# Side-chain requirements for a nanobody against an SRPBCC domain protein

The target is an SRPBCC domain-containing protein from Micrococcales. Its binding site combines a helical face with neighbouring strands and loops, including a pocket lined with aromatic residues.

Target sequence: MMQTDFTFAYDVPQSPGEVFNAVIDVRGWWSQRISGDTDRPGEFIYEVPGIHRTHARITELTPHKRVVWHVVENWFASSPETDEWAGSDITFDIEPTDDGSRLTFTHIGLTPEMDCYEGCSVGWSRHALESLRALITTGTGTPITPADEAALQSA

Starting nanobody (VHH): QVQLQESGGGLVQAGGSLRLSCAASGSSLGFVKVDWDRQAPGKQRELVATIRFQGPPTYADSVKGRFTISRDNAKNTVYLQMNSLKPEDTAVYYCNARIGYFGLKPRNYWGQGTQVTVSS

This is the structural model for those sequences.
């Protein structure tokens, strides 16, 4: 069986509760520029000014087990006339393991034929894999900072 | 700006080994596709090896079993280990990275190349 949605998984020694707490601390691993609440049902807006804006709704928040973001709308500077993310779901699934937890990240609807796939694959790998794993395992992630925003805007 | 710099080329006798490095500045190589290509005088540039974020590396048939591509994210560098070198491996070797991000179109970046010469 071949999954076409963008997905990856990794194991950490931390408990499912510790993983869950890191996932909902989105400013700790994705971007410091987020408005709204990321730790309860509701909505938040992520932005790298001039480059990327996402309006997401948290539609499931099951402690220690699962978080789901529904993308209400998304804007990319690279494709300003289309919204490939709109209506998609982004899921974080947490399972206990013998020695910790397994986190599975999936962006349902992000598939290889989409124009943004290559760029989004890099973005999610940087943030939902490397940055989030670092937040879980060391207490410090690498979210986008204002300096990172400036660098991206210069690109 | 994104810059790629190859190094590690040189003159080596047949049967020898070399390790090429592709170091990046201005962007991370850790999550992107990186290719090593080569071009011998008078010939078309050919793909030698590819490393992706996920999945096993792939190789041209002519180098499979002899060459290994790898990645060191801490050094922001991709390597090509070339063993059992043959005179036909003589070429300028280039790294190519296809680099993108959220809201930015992917672009291909090339280094200036490093010469590998294998003497018989």
């Amino acid at each position: 069986m071949m999954q076409t949605d963008f997905t990856f998984a990794y194991d950490v020694p931390q408990s499912p509760g510790e993983v869950f707490n890191a996932v909902i601390d989105v400013r700790g691993w994705w971007s410091q520029r987020i408005s709204g609440d990321t730790d309860r049902p509701g909505e938040f807006i992520y932005e790298v000014p001039g480059i990327h804006r996402t309006h997401a709704r948290i539609t499931e928040l099951t402690p220690h087990k699962r978080v789901v973001w529904h993308v209400v709308e998304n804007w990319f500077a690279s494709s300003p006339e289309t919204d490939e993310w709109a209506g998609s779901d982004i899921t974080f699934d947490i399972e206990p393991t013998d020695d910790g937890s397994r986190l599975t990240f999936t962006h349902i609807g992000l598939t290889p034929e989409m124009d943004c796939y290559e760029g989004c694959s890099v973005g999610w790998s940087r943030h939902a894999l490397e940055s989030l794993r670092a937040l879980i395992t060391t207490g410090t992630g690498t979210p986008i900072t204002p300096a990172d925003e400036a660098a991206l805007q210069s690109a | 700006q994104v810059q790629l710099q190859e190094s590690g080329g040189g003159l080596v006798q047949a049967g020898g080994s070399l390790r090429l490095s592709c170091a990046a500045s201005g962007s991370s190589l850790g999550f992107v596709k990186v290719d090593w290509d080569r071009q011998a005088p008078g010939k078309q540039r050919e793909l030698v090896a590819t490393i992706r974020f996920q999945g096993p590396p792939t190789y041209a048939d002519s180098v499979k079993g002899r060459f290994t591509i790898s990645r060191d994210n801490a050094k922001n560098t991709v390597y090509l280990q070339m063993n059992s070198l043959k005179p036909e491996d003589t070429a300028v070797y280039y790294c190519n990275a296809r680099i993108g991000y959220f809201g930015l179109k992917p672009r291909n970046y090339w280094g200036q190349g490093t010469q590998v010469t294998v003497s018989s």

All structures and binding outcomes here are predicted from modelled complexes, not measured. Numbering runs sequentially along each chain and follows no antibody scheme.

Initially, the binder's third complementarity-determining loop, CDR3, makes most of the contacts, supported by CDR1 and CDR2. Each step applies changes to the template, the best binder so far.

## 1. Positions 100 and 102

Gly100→Gln + Phe102→Leu gives a far looser predicted binder than the template. In the template, binder Gly100 only grazes the target, while Phe102 sits among target Trp30, His52, Trp85, Cys120, Gly123 and Trp124. Leucine may fit this aromatic pocket poorly, or glutamine may crowd the helix, but the variant has no reliable structure to decide the matter.

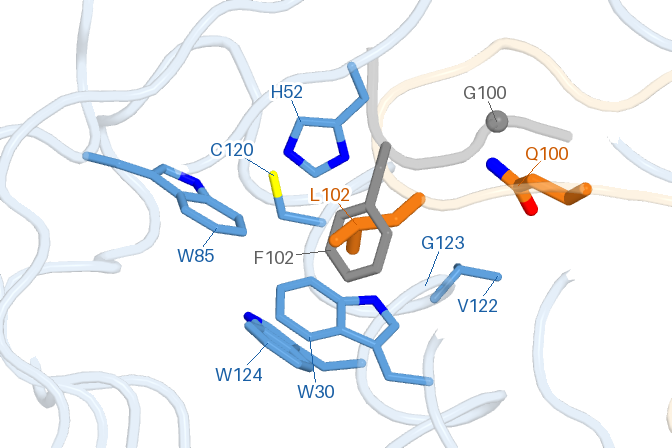
Gly100→Gln + Phe102→Leu near target Trp30, His52 and Trp124, with old side chains in gray, new ones in orange and target residues in blue. These views use one predicted model apiece and draw its polar contacts as dashes; the text goes by what most predictions agree on, which may be fewer bonds.

## 2. Positions 98 and 103

Modelling suggests that Arg98→Thr + Gly103→Ala greatly loosens binding. The template's Arg98 forms a salt bridge with target Glu118, and its Gly103 backbone hydrogen-bonds to target Ser78. Threonine lacks the charge and alanine restricts backbone geometry, but the variant cannot be placed with confidence, so either explanation is conjecture.

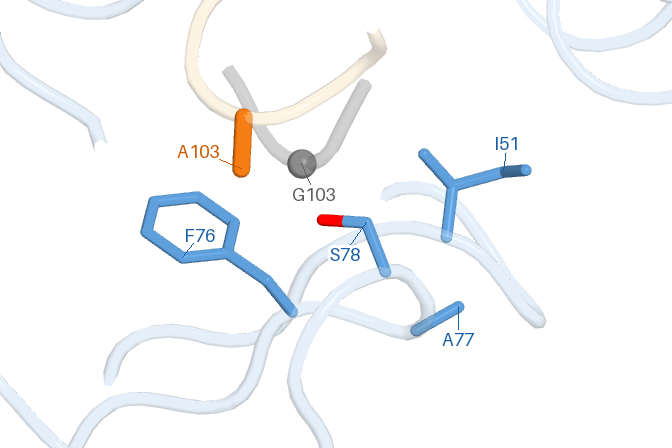
Gly103→Ala beside target Ile51, Phe76, Ala77 and Ser78.

## 3. Positions 32 and 53

Once Val32→Pro + Phe53→His is made, the binder is expected to grip about as tightly as the template, which is retained. In CDR1, proline keeps valine's contact with target Val122 and adds Glu118. In CDR2, histidine meets target Val122 instead of Ser125 and Leu129. Binder Phe31 and Lys105 lose contacts, so gains and losses may cancel.

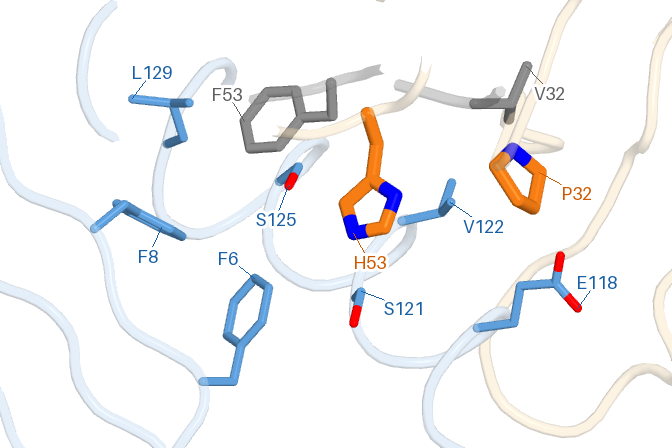
Val32→Pro + Phe53→His near target Glu118, Val122, Ser125 and Leu129.

## 4. Positions 31 and 102

The next pair, Phe31→Pro + Phe102→Val, yields a much weaker predicted binder. It removes one ring from target Ser125 and Glu130 and another from the aromatic pocket. Lost packing is a plausible cause, although no dependable binding geometry emerges.

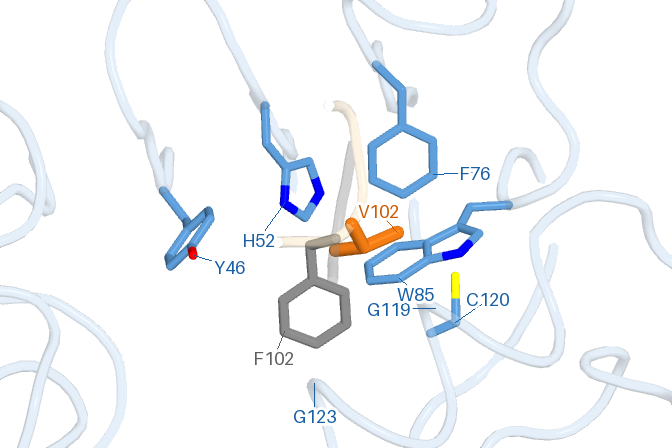
Phe102→Val among target Tyr46, His52, Phe76 and Trp85.

## 5. Positions 102 and 106

The model indicates that Phe102→Tyr + Pro106→Ile sharply weakens binding. Tyrosine adds a hydroxyl that the pocket may not accommodate, while isoleucine replaces a proline that rests on target Glu118 and may stiffen CDR3. The new contacts are too uncertain to separate these possibilities.

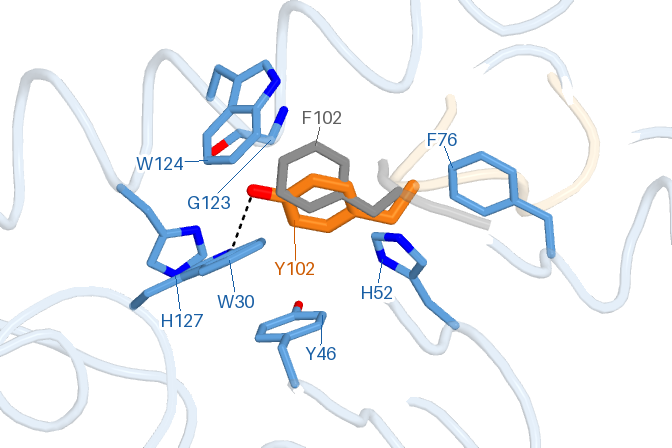
Phe102→Tyr among target Trp30, Tyr46, His52 and Trp124.

## 6. Positions 98 and 104

With Arg98→Leu + Leu104→Phe, the predicted grip is about unchanged, and the template stays. Leucine still touches target Glu118 but forms no salt bridge. Binder Phe104 keeps the contact with target Ile51 and also reaches Leu152 and Ala155, while some packing elsewhere is lost. The salt bridge seems dispensable here, though the larger ring may be compensating.

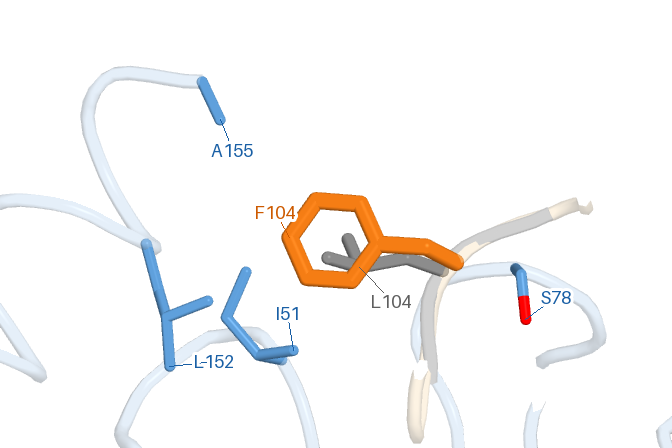
Leu104→Phe near target Ile51, Leu152 and Ala155.

## 7. Positions 28 and 54

Ser28→Val + Gln54→Met produces a far tighter predicted binder, which becomes the template. In CDR1, Ser28 has no stable contact, whereas valine packs against target Ile144, Asp148 and Leu152 and hydrogen-bonds through its backbone to Arg126. In CDR2, Gln54 merely brushes the target, whereas methionine lies against target Phe6. Binder Phe53 shifts onto target Tyr117 and Ser121, and binder Phe31 loses its contacts. Both new side chains probably bury hydrophobic surface, but their contributions cannot be separated.

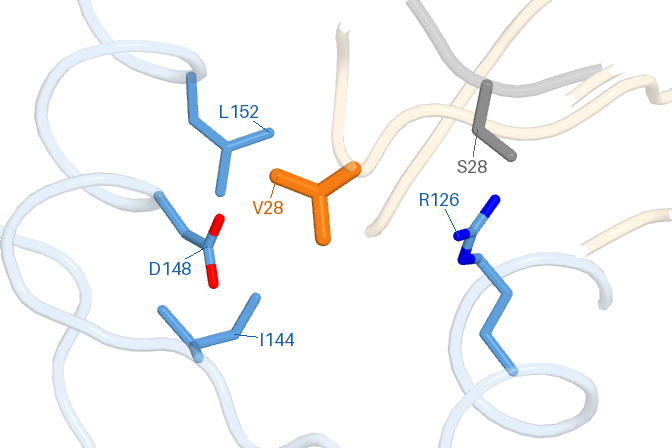
Ser28→Val near target Arg126, Ile144, Asp148 and Leu152, with the old binder superimposed on the new pose.

## 8. Positions 53 and 103

The modelled complex suggests that Phe53→Tyr + Gly103→Ile greatly loosens binding. Residue 53 leaves target Phe6, Tyr117 and Ser121 for Val122, Ser125, Arg126 and a hydrogen bond with Glu130. Isoleucine trades glycine's bonds to target Ser78 for packing against Val48, Ile51, His52 and Leu152. Binder Val28 also loses its bond to target Arg126 and some packing, suggesting that the added bulk displaces the binder.

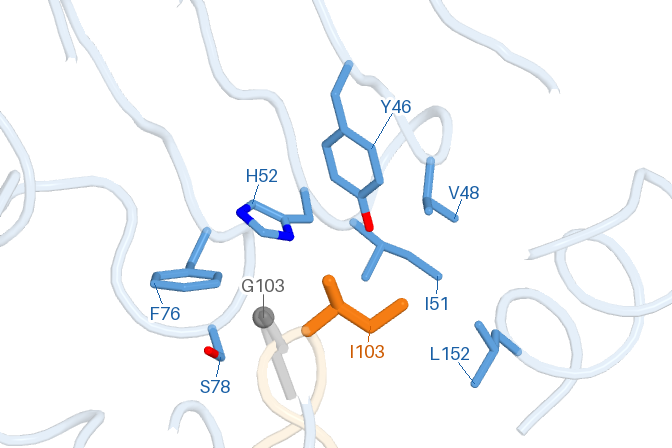
Gly103→Ile among target Val48, Ile51, His52 and Ser78.

## 9. Positions 101 and 103

After Tyr101→Leu + Gly103→Asn, the binder is expected to hold far more loosely. The template's Tyr101 lies against target Gly123, His127, Ile144 and Leu152 and hydrogen-bonds to His127, but leucine makes no lasting contact. Asparagine keeps a bond to target Ser78, though not the one between backbones. Both the missing ring and an altered loop shape could contribute.

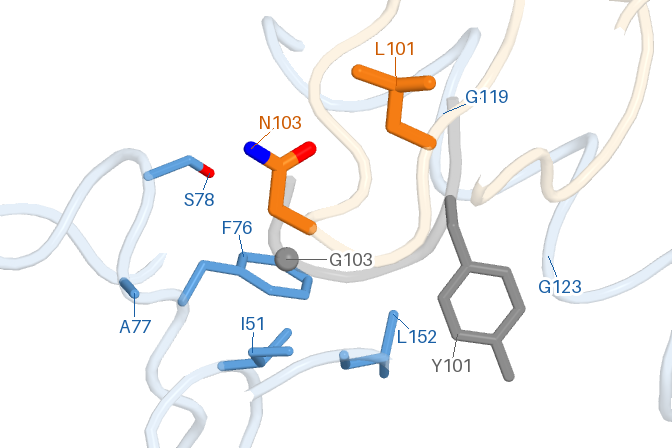
Tyr101→Leu + Gly103→Asn near target Ser78, Gly123 and Leu152.

## 10. Positions 98 and 102

Arg98→Lys + Phe102→Gly results in a looser predicted binder. Lysine preserves the salt bridge to target Glu118 without arginine's packing. Glycine keeps phenylalanine's backbone hydrogen bond to target Gly119 but vacates the pocket, a likely cost. The milder penalty than in steps 1 and 4 need not favor glycine, because the template and accompanying changes differ.

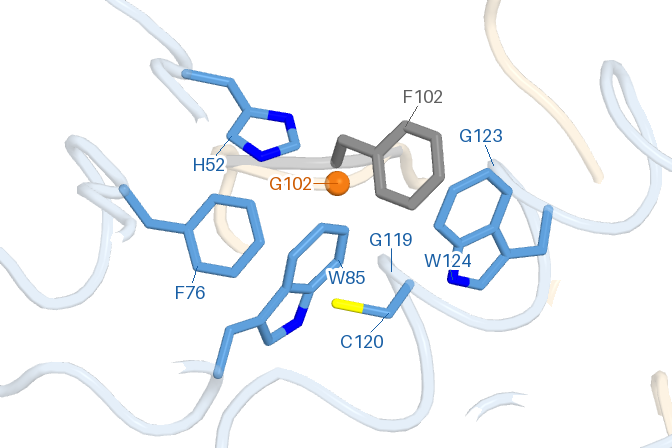
Phe102→Gly near target His52, Trp85, Gly119 and Trp124.

## 11. Positions 102 and 107

Modelling indicates that Phe102→His + Arg107→Phe weakens binding. Histidine retains most pocket contacts and adds a hydrogen bond to the backbone of target Cys120, but no longer reaches Trp30. Binder residue 107 has no persistent contact in either form. Burying a smaller, more polar ring may cost more than the new bond repays.

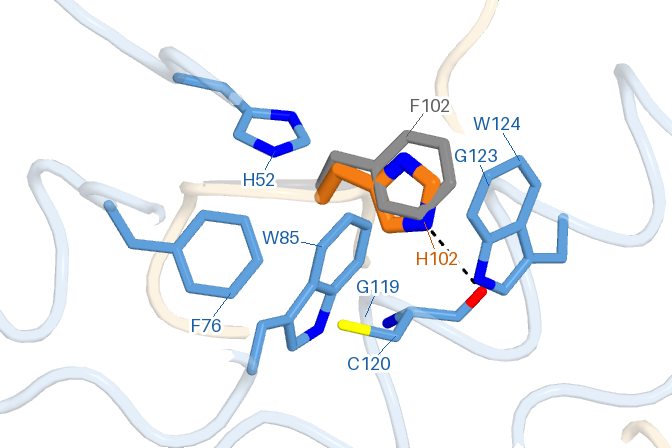
Phe102→His among target His52, Trp85, Cys120 and Trp124.

## 12. Positions 33 and 53

Once Lys33→Ser + Phe53→Asn is made, the binder is predicted to grip more tightly, and it becomes the template. Asparagine exchanges phenylalanine's packing against target Phe6, Tyr117 and Ser121 for contact with Val122 and hydrogen bonds to Ser125 and the Ser121 backbone. A compact amide appears to suit this serine-bearing helix. Binder residue 33 makes no stable contact before or after, but could contribute indirectly.

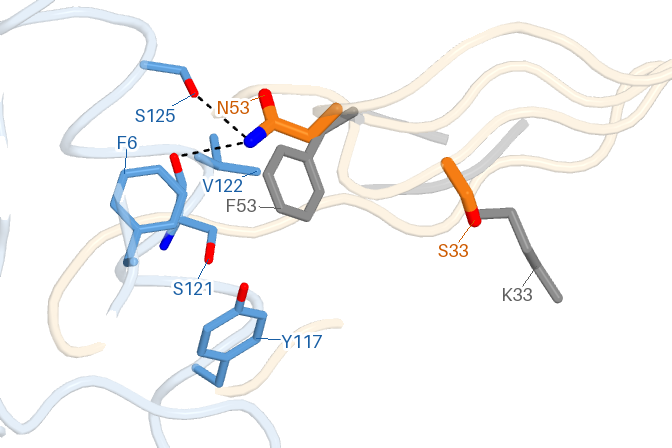
Lys33→Ser + Phe53→Asn with target Ser121, Val122 and Ser125.

## 13. Positions 28 and 32

Val28→Asn + Val32→Trp gives a weaker predicted binder. Asparagine adds a hydrogen bond to target Arg126 but loses Leu152. Tryptophan keeps target Glu118 and Val122, hydrogen-bonds to the former, and extends to Tyr117 and Ser121. Meanwhile, binder Met54 leaves target Phe6, and the binder's framework residue Asn73 loses its hydrogen bond to target Glu130. These losses may outweigh the local gains.

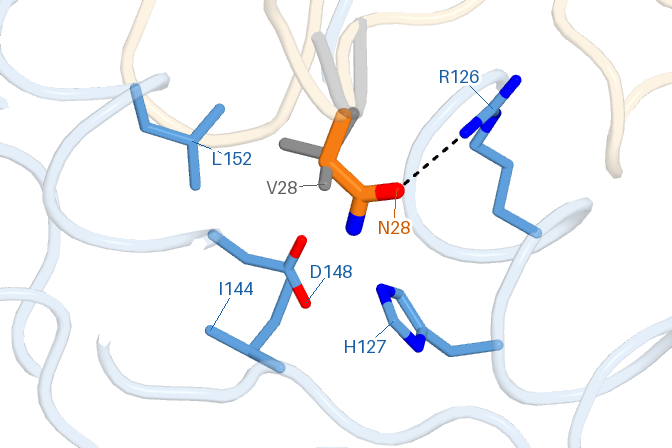
Val28→Asn near target Arg126, Asp148 and Leu152.

## 14. Positions 102 and 103

The model suggests that Phe102→Trp + Gly103→Asp loosens binding. Tryptophan keeps the pocket contacts and adds target Phe76, while aspartate bonds to target Ser78 without glycine's backbone interactions. Binder Val28, Met54 and Leu104 each lose contact with part of the target, so accommodating the larger pair may disturb the wider interface.

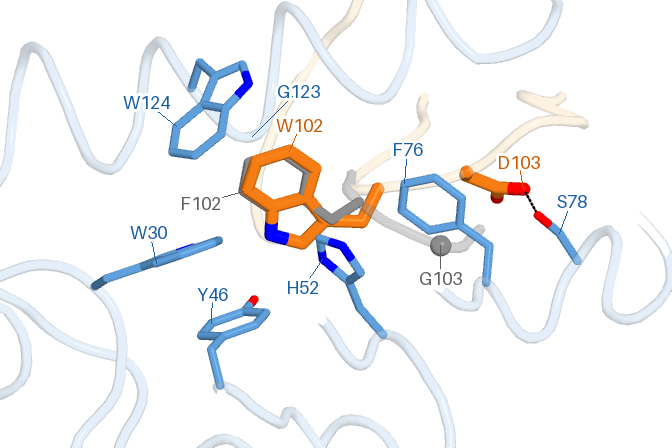
Phe102→Trp + Gly103→Asp near target Trp30, Phe76, Ser78 and Trp124.

## 15. Positions 101 and 106

With Tyr101→Phe + Pro106→Thr, the expected grip is about that of the template, which is kept. Phenylalanine loses the hydrogen bond to target His127 but preserves the ring's packing and adds Arg126. Binder residue 106 only skims target Glu118 and Gly119 in either form. Together with step 9, this suggests that the ring at 101 matters more than its hydroxyl.

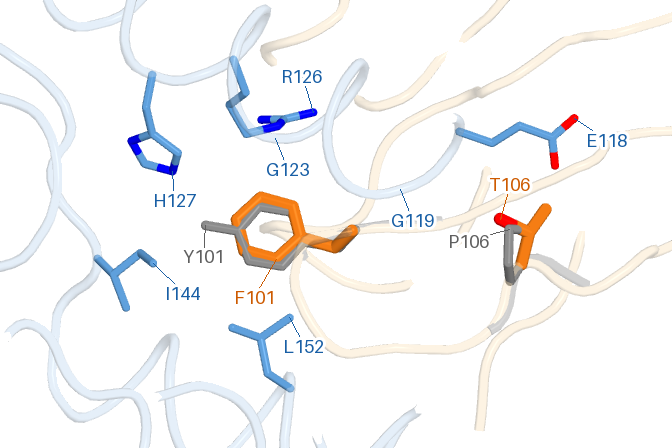
Tyr101→Phe + Pro106→Thr near target Glu118, Arg126, His127 and Leu152.

## What the target asks of a binder

The best design carries Ser28→Val + Lys33→Ser + Phe53→Asn + Gln54→Met, from steps 7 and 12. It has a confidently modelled interface and is predicted to bind far more tightly than the starting nanobody.

Final sequence: QVQLQESGGGLVQAGGSLRLSCAASGSVLGFVSVDWDRQAPGKQRELVATIRNMGPPTYADSVKGRFTISRDNAKNTVYLQMNSLKPEDTAVYYCNARIGYFGLKPRNYWGQGTQVTVSS

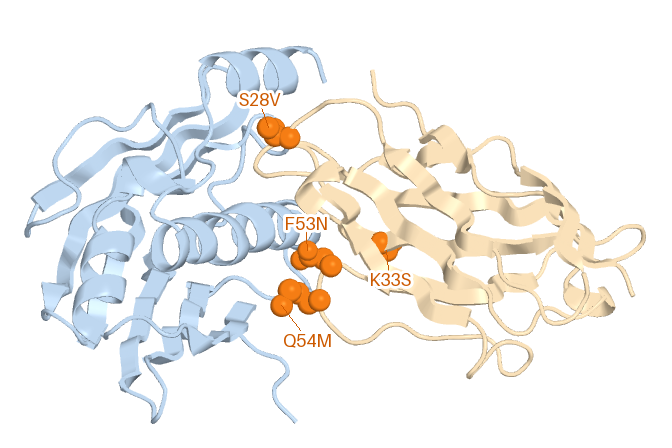
The final complex, with the target in pale blue, the binder in pale orange and side chains that differ from the start as orange spheres.

The predictions favor a CDR3 with Phe102 in the target's aromatic pocket, tyrosine or phenylalanine at 101 against target His127, and Gly103 bonded through its backbone to target Ser78. Around this core, they favor a small hydrophobic residue at 28 near target Leu152, a flexible hydrophobic one at 54 against target Phe6 and Phe8, and a compact hydrogen-bonding one at 53 beside target Ser121 and Ser125. Binder positions 32, 98, 104 and 106 tolerate some substitutions.

The models argue against replacing Phe102, adding a side chain at 103 or removing the ring at 101, and against gaining local contacts at the expense of those in other loops. Because every change comes paired with another, these preferences for individual positions remain inferences.